# Substitutions in an antibody Fv directed at a cupin type-2 domain-containing protein

The antibody covers a surface of the target, a cupin type-2 domain-containing protein, that consists mostly of loops and mixes acidic side chains with a methionine and a tryptophan. All structures and rankings here are computational predictions, not measurements.

Target: MEPVDFDDAETYEPDEGWGRKALAGSDKFTFEWFEKPAGHSSPMHDHENEQVCVCLEGELTIYTEDDSVTLHEYDSVHLDSWEEHRVENTGDERAVGLDVFAPGRSFDFWTDRQ

Starting design: VH: QVQLQESGPGLVKPSETLSLTCTVSGFFDSWYNYHWVRQAPGKGLEWLGVIDGDEETTYNTPFTSRLTISVDTSKNQFSLKLSSVTAADTAVYYCARSLTYYFKHWGQGTLVTVSS VL: EIVLTQSPDFQSVTPKEKVTITCRASQSVSSSLHWYQQKPDQSPKLLIKHASYLHSGIPSRFSGSGSGTDFTLTINSLEAEDAATYYCQQSYSDIWTFGQGTKLEIK

Backbone model:
Amino acid sequence: MEPVDFDDAETYEPDEGWGRKALAGSDKFTFEWFEKPAGHSSPMHDHENEQVCVCLEGELTIYTEDDSVTLHEYDSVHLDSWEEHRVENTGDERAVGLDVFAPGRSFDFWTDRQ
Amino acid sequence: QVQLQESGPGLVKPSETLSLTCTVSGFFDSWYNYHWVRQAPGKGLEWLGVIDGDEETTYNTPFTSRLTISVDTSKNQFSLKLSSVTAADTAVYYCARSLTYYFKHWGQGTLVTVSS
Amino acid sequence: EIVLTQSPDFQSVTPKEKVTITCRASQSVSSSLHWYQQKPDQSPKLLIKHASYLHSGIPSRFSGSGSGTDFTLTINSLEAEDAATYYCQQSYSDIWTFGQGTKLEIK
């Protein structure tokens, strides 16, 4: 059993007000917590990992090239391996979400690439 | 739904410049890359080059001296110019879009014939 | 330049049979190899990305495998609509290249 304390979790801020925390995980899957200020959109990207995004607070819209879905509190969406996507806070308040990756994604994704 | 459409003259004289425009309907963002690919009659696909969101270009080696790819974001267009053409440049020309690694979206292609 | 050599150049095939097409790279492309289908007078259509990942909406009879230099596209139980030319493409290098193509025709 390998716990991660939220307050001690590895943290990175890719953009002002866009924060990310590395939560518990394994080689098979990892969890990342994130927050976004109102109106913030991450850039379109893809990766090998399958992903589930869960909205924990506020409103998050996930765009693929051909579609979009808006998640409200506790809604979730699955993204296939190499499915192009971006995440936007389409609400007027701070949003909080959870990203799950399978297989696990190293948090070095953020610190090595940005 | 994004769509790409090639336009330009179907006939070009030898030694002149082949000029094509691709119009991107819908979404034209800086994180995509825009490519030209051609196919001579009865032959395979040949990648010509790419322009990215920072307007930086990469050209396939045989074309580095003759090829110019440019973009006009105000018109959602990118263009190809191939100078000093010969009969060997007769082909169907495709525009295509990628995010990083491969082509999901292609134009329908336009035949350009180089003939006197 | 990374050269992609496909085999065979041409194959006449019978419906419901298994078909394999190979693509060999002149140097390692890791898994940055993708497969396209092109029907006569049509634009290419993405089938397989990153060697083995089936693109959305593509029938499950298509599959891809390999890494490094040797790659295979497999059509499991061929259908008449699969008559087309198939291309591999690499994006490992800044200069992208295609294989020469493999044409499948129905007997």
């Amino acid at each position: 059993m390998e716990p991660v304390d939220f307050d001690d979790a590895e943290t990175y801020e890719p953009d002002e007000g866009w924060g990310r925390k590395a939560l518990a995980g394994s080689d098979k899957f990892t969890f990342e917590w994130f927050e976004k200020p109102a109106g913030h959109s991450s850039p379109m990207h893809d990766h090998e990992n399958e992903q589930v995004c869960v909205c924990l607070e506020g409103e998050l819209t996930i765009y693929t090239e051909d579609d979009s879905v808006t998640l409200h509190e506790y809604d979730s969406v699955h993204l296939d391996s190499w499915e192009e996507h971006r995440v936007e806070n389409t609400g007027d308040e701070r949003a909080v979400g959870l990203d799950v990756f399978a297989p696990g994604r190293s948090f070095d994704f953020w610190t090595d690439r940005q | 739904q994004v769509q790409l459409q090639e336009s330009g003259p179907g006939l070009v004289k030898p030694s002149e410049t082949l000029s094509l425009t691709c119009t991107v309907s819908g979404f034209f963002d800086s994180w995509y890359n825009y490519h030209w690919v051609r196919q001579a009659p009865g032959k395979g696909l040949e990648w010509l080059g790419v322009i990215d969101g920072d307007e930086e270009t990469t050209y396939n080696t045989p074309f580095t001296s003759r090829l110019t790819i440019s973009v006009d974001t105000s018109k959602n267009q990118f263009s190809l110019k191939l100078s000093s053409v010969t009969a060997a440049d007769t082909a169907v020309y495709y525009c295509a879009r990628s995010l990083t690694y491969y082509f999901k979206h292609w134009g329908q292609g336009t035949l350009v014939t180089v003939s006197s | 330049e990374i050269v992609l050599t496909q085999s065979p150049d041409f194959q006449s095939v019978t419906p419901k049979e298994k078909v394999t097409i190979t693509c060999r790279a002149s140097q390692s492309v890791s898994s940055s190899l993708h497969w396209y289908q092109q029907k006569p007078d049509q634009s290419p259509k993405l089938l397989i990305k990153h060697a083995s990942y089936l693109h959305s909406g593509i029938p499950s009879r298509f599959s891809g495998s390999g890494s490094g230099t040797d790659f295979t596209l497999t059509i499991n139980s061929l259908e008449a609509e699969d008559a087309a030319t198939y291309y591999c493409q690499q994006s490992y290098s800044d200069i992208w290249t295609f294989g020469q193509g493999t044409k499948l025709e129905i007997k």

Numbering is sequential along each chain. Antibody residues are labelled VH or VL; unlabelled residues belong to the target. At the start, VH Leu99 in CDR-H3 rests against Met44, His45, Asp46 and Glu84, while VH Arg97 and VH Lys104 form salt bridges with Glu65. VL Lys49, VL His50 and VL Tyr53 gather around Trp82.

(1) Changing VL tyrosine 53 to histidine ranks lower than the starting design. This CDR-L2 tyrosine hydrogen-bonds to Glu48 and lies against Ser81 and Trp82. The smaller ring may not span them, but the variant cannot be placed reliably enough to tell.

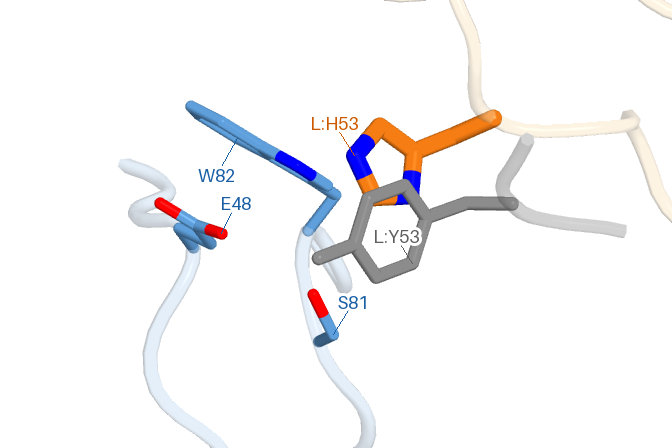
VL tyrosine 53 to histidine near Glu48, Ser81 and Trp82, with the old side chain gray, the new one orange and target residues blue. These views use one predicted model apiece and draw its polar contacts as dashes; the text counts only contacts that most of the models share.

(2) With VL histidine 50 to asparagine and VL tyrosine 53 to threonine, the variant ranks far lower. Both substitutions remove CDR-L2 rings that touch Trp82, so lost aromatic packing is a plausible cause, although the new contacts are uncertain. The starting design stands.

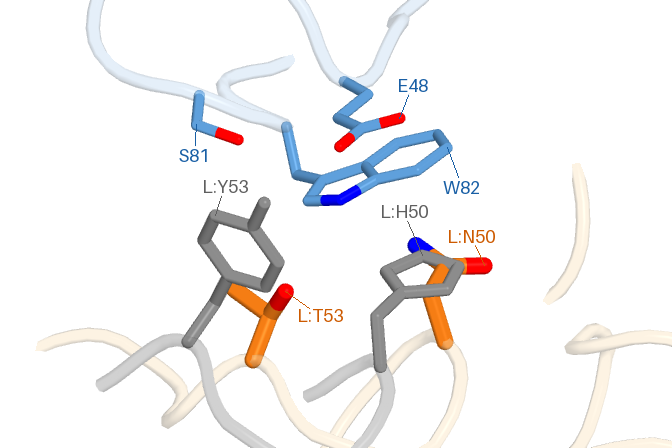
VL histidine 50 to asparagine and VL tyrosine 53 to threonine, with Glu48, Ser81 and Trp82.

(3) Pairing VH tryptophan 31 to tyrosine with VL tyrosine 53 to histidine leaves the rank essentially unchanged. In CDR-H1, VH Tyr31 keeps contact with Arg86 but trades Pro43 and Met44 for Ser41. VL His53 touches only Trp82, while VH Thr100 now reaches Met44 and His45. Gains and losses may cancel, and neither substitution is kept.

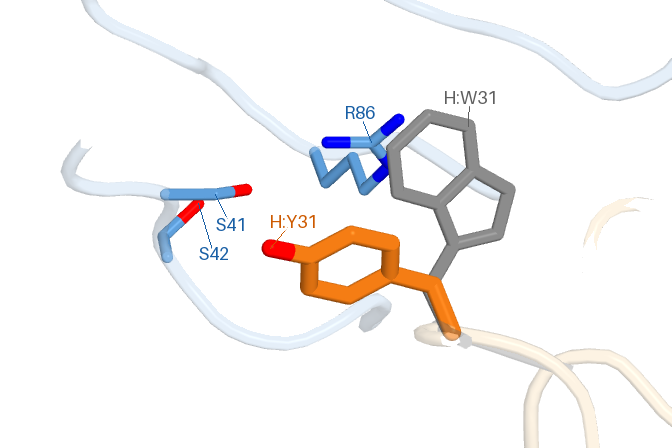
VH tryptophan 31 to tyrosine near Ser41, Ser42 and Arg86, with the old binder overlaid on the new pose.

(4) A variant carrying VH leucine 99 to asparagine and VL serine 91 to aspartate ranks higher. VH Asn99 stays against Met44, gives up His45 and Asp46, and hydrogen-bonds to Glu84, as a leucine side chain cannot. In CDR-L3, where the serine has no stable contact, VL Asp91 forms a salt bridge with Arg113. The antibody shifts, bringing VH Thr100 into hydrogen bonds with the Met44 backbone but breaking the VH Arg97 salt bridge. Either new polar pairing could explain the gain, and both substitutions are retained.

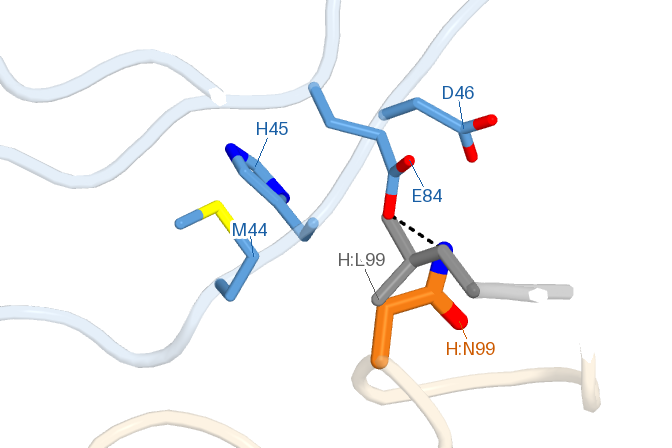
VH leucine 99 to asparagine, with Met44, His45, Asp46 and Glu84.

(5) Together, VL serine 32 to alanine and VL tyrosine 53 to histidine rank higher and join the best design so far. In CDR-L1, VL Ala32 only grazes Arg113, to which the serine hydrogen-bonds. VL His53 leaves Glu48 but adds a hydrogen bond to its packing against Trp82. Since this histidine ranks lower alone in variant 1, any benefit probably depends on the shifted pose or the accompanying alanine.

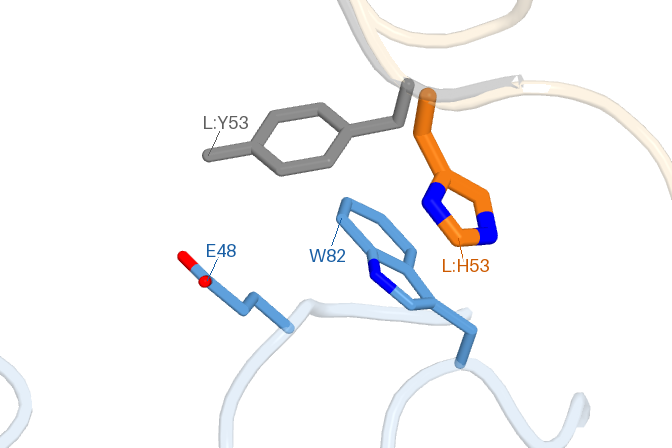
VL tyrosine 53 to histidine, with Glu48 and Trp82.

(6) Changing VH threonine 100 to lysine and VL histidine 53 to tyrosine lowers the rank sharply. The threonine hydrogen-bonds to the Met44 backbone, whereas the lysine finds no lasting partner, and the antibody shifts. VL Tyr53 recovers Glu48 but lacks the hydrogen bond to Trp82. A long, charged side chain may disturb the close backbone pairing, though its effect is not isolated.

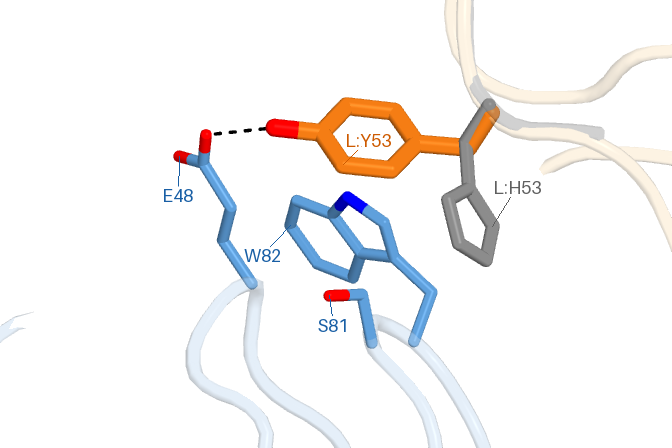
VL histidine 53 to tyrosine near Glu48, Ser81 and Trp82, with the old binder overlaid on the new pose.

(7) The combination of VH asparagine 99 to arginine and VH tyrosine 101 to phenylalanine ranks far lower. In a different pose, VH Arg99 leaves Met44 and Glu84 for Pro43 and His45, close to Arg113, which probably repels it. VH Phe101 meets Asp46 and Trp82 instead of His45.

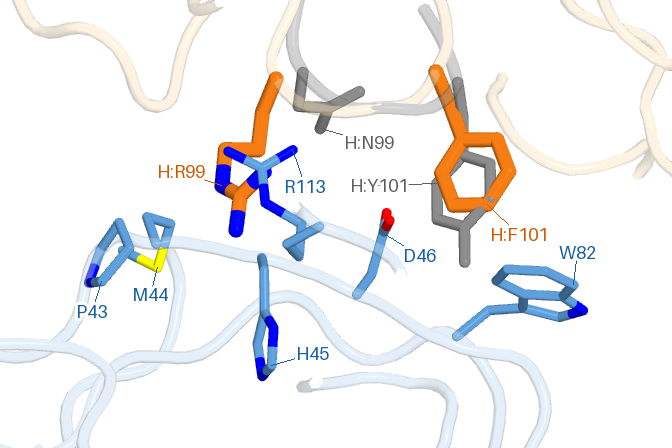
VH asparagine 99 to arginine and VH tyrosine 101 to phenylalanine, overlaid in the new pose near His45, Asp46, Trp82 and Arg113.

(8) With VH tryptophan 31 to arginine and VH asparagine 99 to threonine, the variant ranks lower. VH Arg31 leaves Ser41, reaches Met44 and Tyr63 and hydrogen-bonds to the Thr64 backbone, but sets a positive charge beside Arg86. VH Thr99 keeps Met44 and loses Glu84. Repulsion, the missing hydrogen bond or both may outweigh the added contacts.

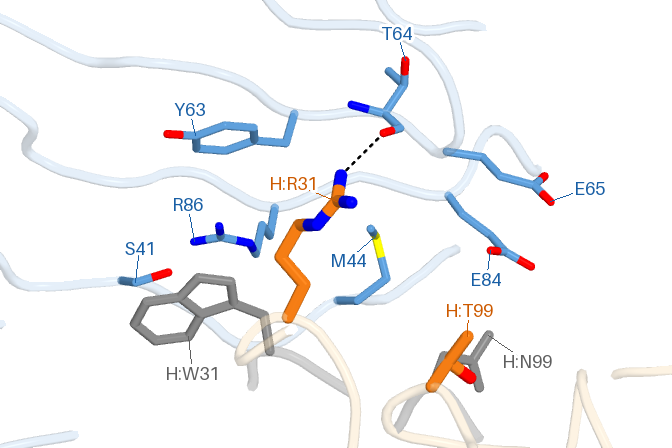
VH tryptophan 31 to arginine and VH asparagine 99 to threonine, with Met44, Thr64, Glu84 and Arg86.

(9) Changing VH glutamate 55 to glycine and VL isoleucine 95 to proline raises the rank, and both carry forward. Neither position, in CDR-H2 and CDR-L3 respectively, contacts the target consistently before or after. Elsewhere, VL Tyr92 gains packing and a backbone hydrogen bond with Gln114, and VH Tyr101 reaches Arg113. Proline may brace CDR-L3 in a useful shape, but direct contacts do not explain the result.

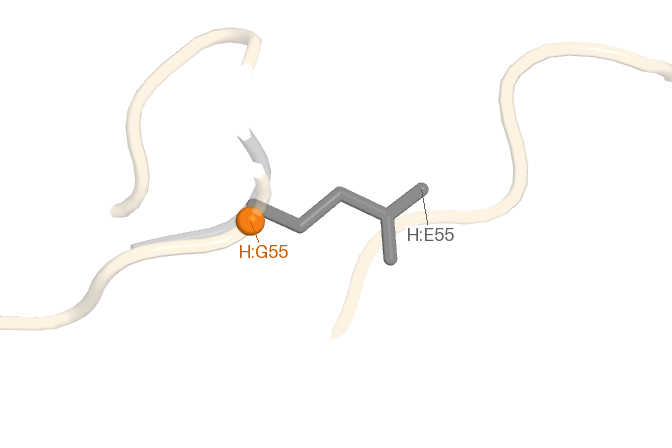
VH glutamate 55 to glycine, with no target residue near enough to draw.

(10) A variant carrying VH asparagine 99 to glutamine and VL serine 30 to tyrosine ranks far lower. The antibody sits differently, with VH Gln99 against His45 rather than Met44 and Glu84. In CDR-L1, VL Tyr30 loses the serine's faint contact with Asp112. Glutamine preserves the amide, so its extra length may be the difficulty, although the tyrosine could contribute.

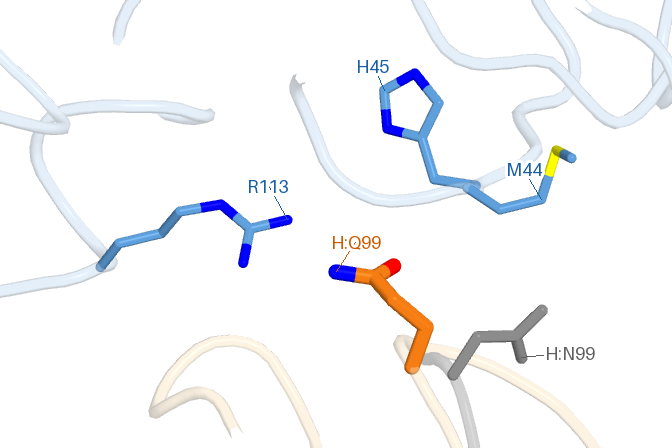
VH asparagine 99 to glutamine, overlaid in the new pose near Met44, His45 and Arg113.

(11) On its own, VH asparagine 99 to arginine ranks far lower. The pose changes, and contact with His45 replaces the Met44 packing and the Glu84 hydrogen bond. Arginine is thus enough for a large drop without the phenylalanine of variant 7, perhaps because it cannot fit where asparagine sits.

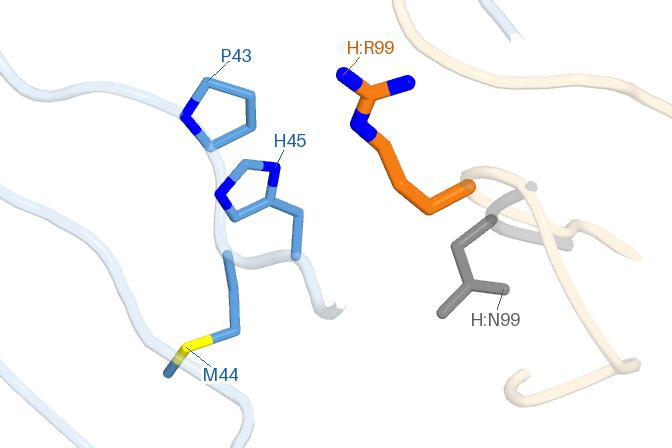
VH asparagine 99 to arginine, overlaid in the new pose near Pro43, Met44 and His45.

(12) Returning VH asparagine 99 to leucine and VL histidine 53 to tyrosine ranks far lower. Both recover their starting contacts, at the expense of the hydrogen bonds to Glu84 and Trp82. The antibody shifts, and VH Trp31 and VH Thr100 lose backbone hydrogen bonds with Met44. Broader packing appears a poor exchange for these polar links.

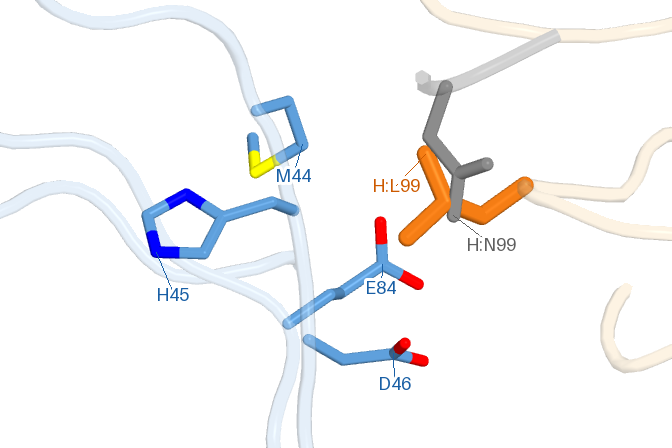
VH asparagine 99 to leucine, with Met44, His45, Asp46 and Glu84.

(13) On its own, VH tryptophan 31 to tyrosine ranks higher and is retained. Tyrosine preserves the packing against Ser41 and Arg86 but lacks the tryptophan's backbone hydrogen bond with Met44. The contacts do not account for the gain; the smaller ring may simply fit more easily.

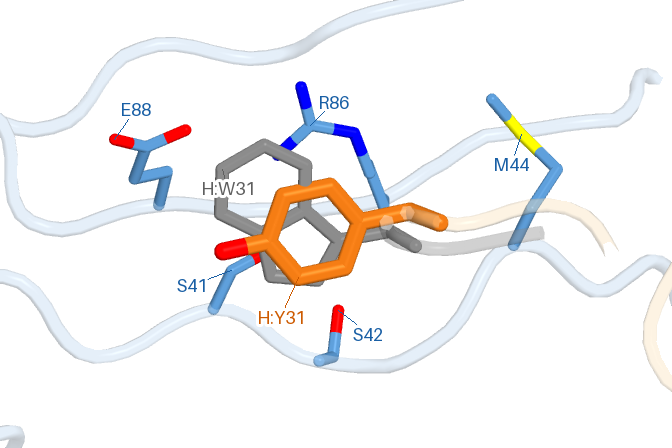
VH tryptophan 31 to tyrosine, with Ser41, Met44 and Arg86.

(14) Pairing VH tyrosine 101 to leucine with VL tyrosine 92 to isoleucine lowers the rank steeply. VH Leu101 keeps His45 and Arg113 but loses Asp46. VL Ile92 touches Asp112 and Arg113 while forfeiting the packing and backbone hydrogen bond with Gln114. Flat rings may suit the surface around Arg113 better than branched aliphatic groups, at one position or both.

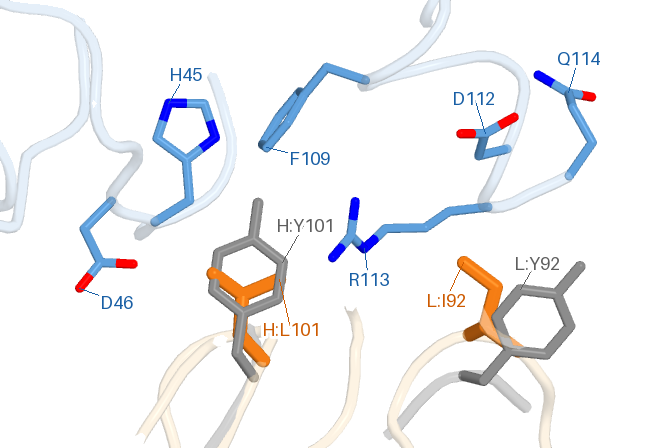
VH tyrosine 101 to leucine and VL tyrosine 92 to isoleucine, with His45, Asp46, Arg113 and Gln114.

(15) With VH asparagine 99 to phenylalanine and VL proline 95 to isoleucine, the variant ranks far lower. VH Phe99 leaves Met44 and Glu84 for Pro43, His45 and Arg113, and the shifted antibody loses the links from VH Arg97 and VH His105 to Glu65. VL position 95 still has no stable contact. The bulky ring probably displaces CDR-H3, though removing the proline may also matter.

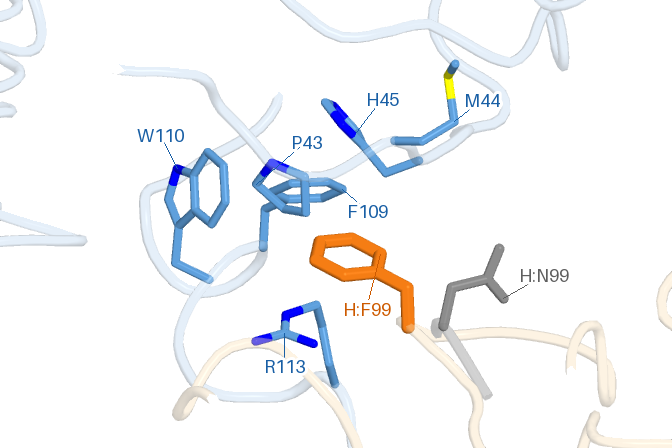
VH asparagine 99 to phenylalanine, overlaid in the new pose near Pro43, Met44, His45 and Arg113.

Variant 13 is the best design overall and ranks far higher than the start, with a confidently predicted interface. It carries Tyr31, Gly55 and Asn99 in VH, and Ala32, His53, Asp91 and Pro95 in VL.

Final design: VH: QVQLQESGPGLVKPSETLSLTCTVSGFFDSYYNYHWVRQAPGKGLEWLGVIDGDGETTYNTPFTSRLTISVDTSKNQFSLKLSSVTAADTAVYYCARSNTYYFKHWGQGTLVTVSS VL: EIVLTQSPDFQSVTPKEKVTITCRASQSVSSALHWYQQKPDQSPKLLIKHASHLHSGIPSRFSGSGSGTDFTLTINSLEAEDAATYYCQQDYSDPWTFGQGTKLEIK

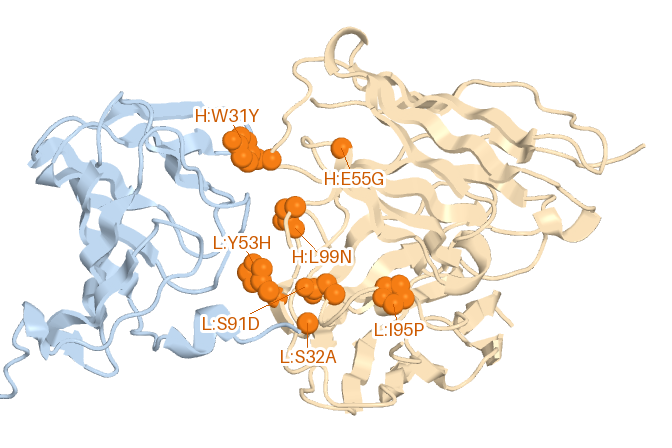
The final complex, with the target pale blue, the antibody pale orange and side chains that differ from the start as orange spheres.

The predictions favor a compact, polar center in CDR-H3, with VH Asn99 bonding to Glu84 and VH Thr100 to the Met44 backbone. Complementary charges surround it: VH Arg97 and VH Lys104 at Glu65, VL Lys49 at Asp46, and VL Asp91 at Arg113. Rings complete the interface, with VH Tyr31 against Arg86, VH Tyr101 and VL Tyr92 around Arg113, and VL His50 and, in this pose, VL His53 against Trp82. The predictions disfavor long or hydrophobic side chains at VH 99, lysine at VH 100, positive charge beside Arg86 or Arg113, and loss of the rings at Trp82 or Arg113. Most of these preferences are inferred from paired substitutions; the gain from VH Tyr31 and the cost of VH Arg99 are each seen in isolation.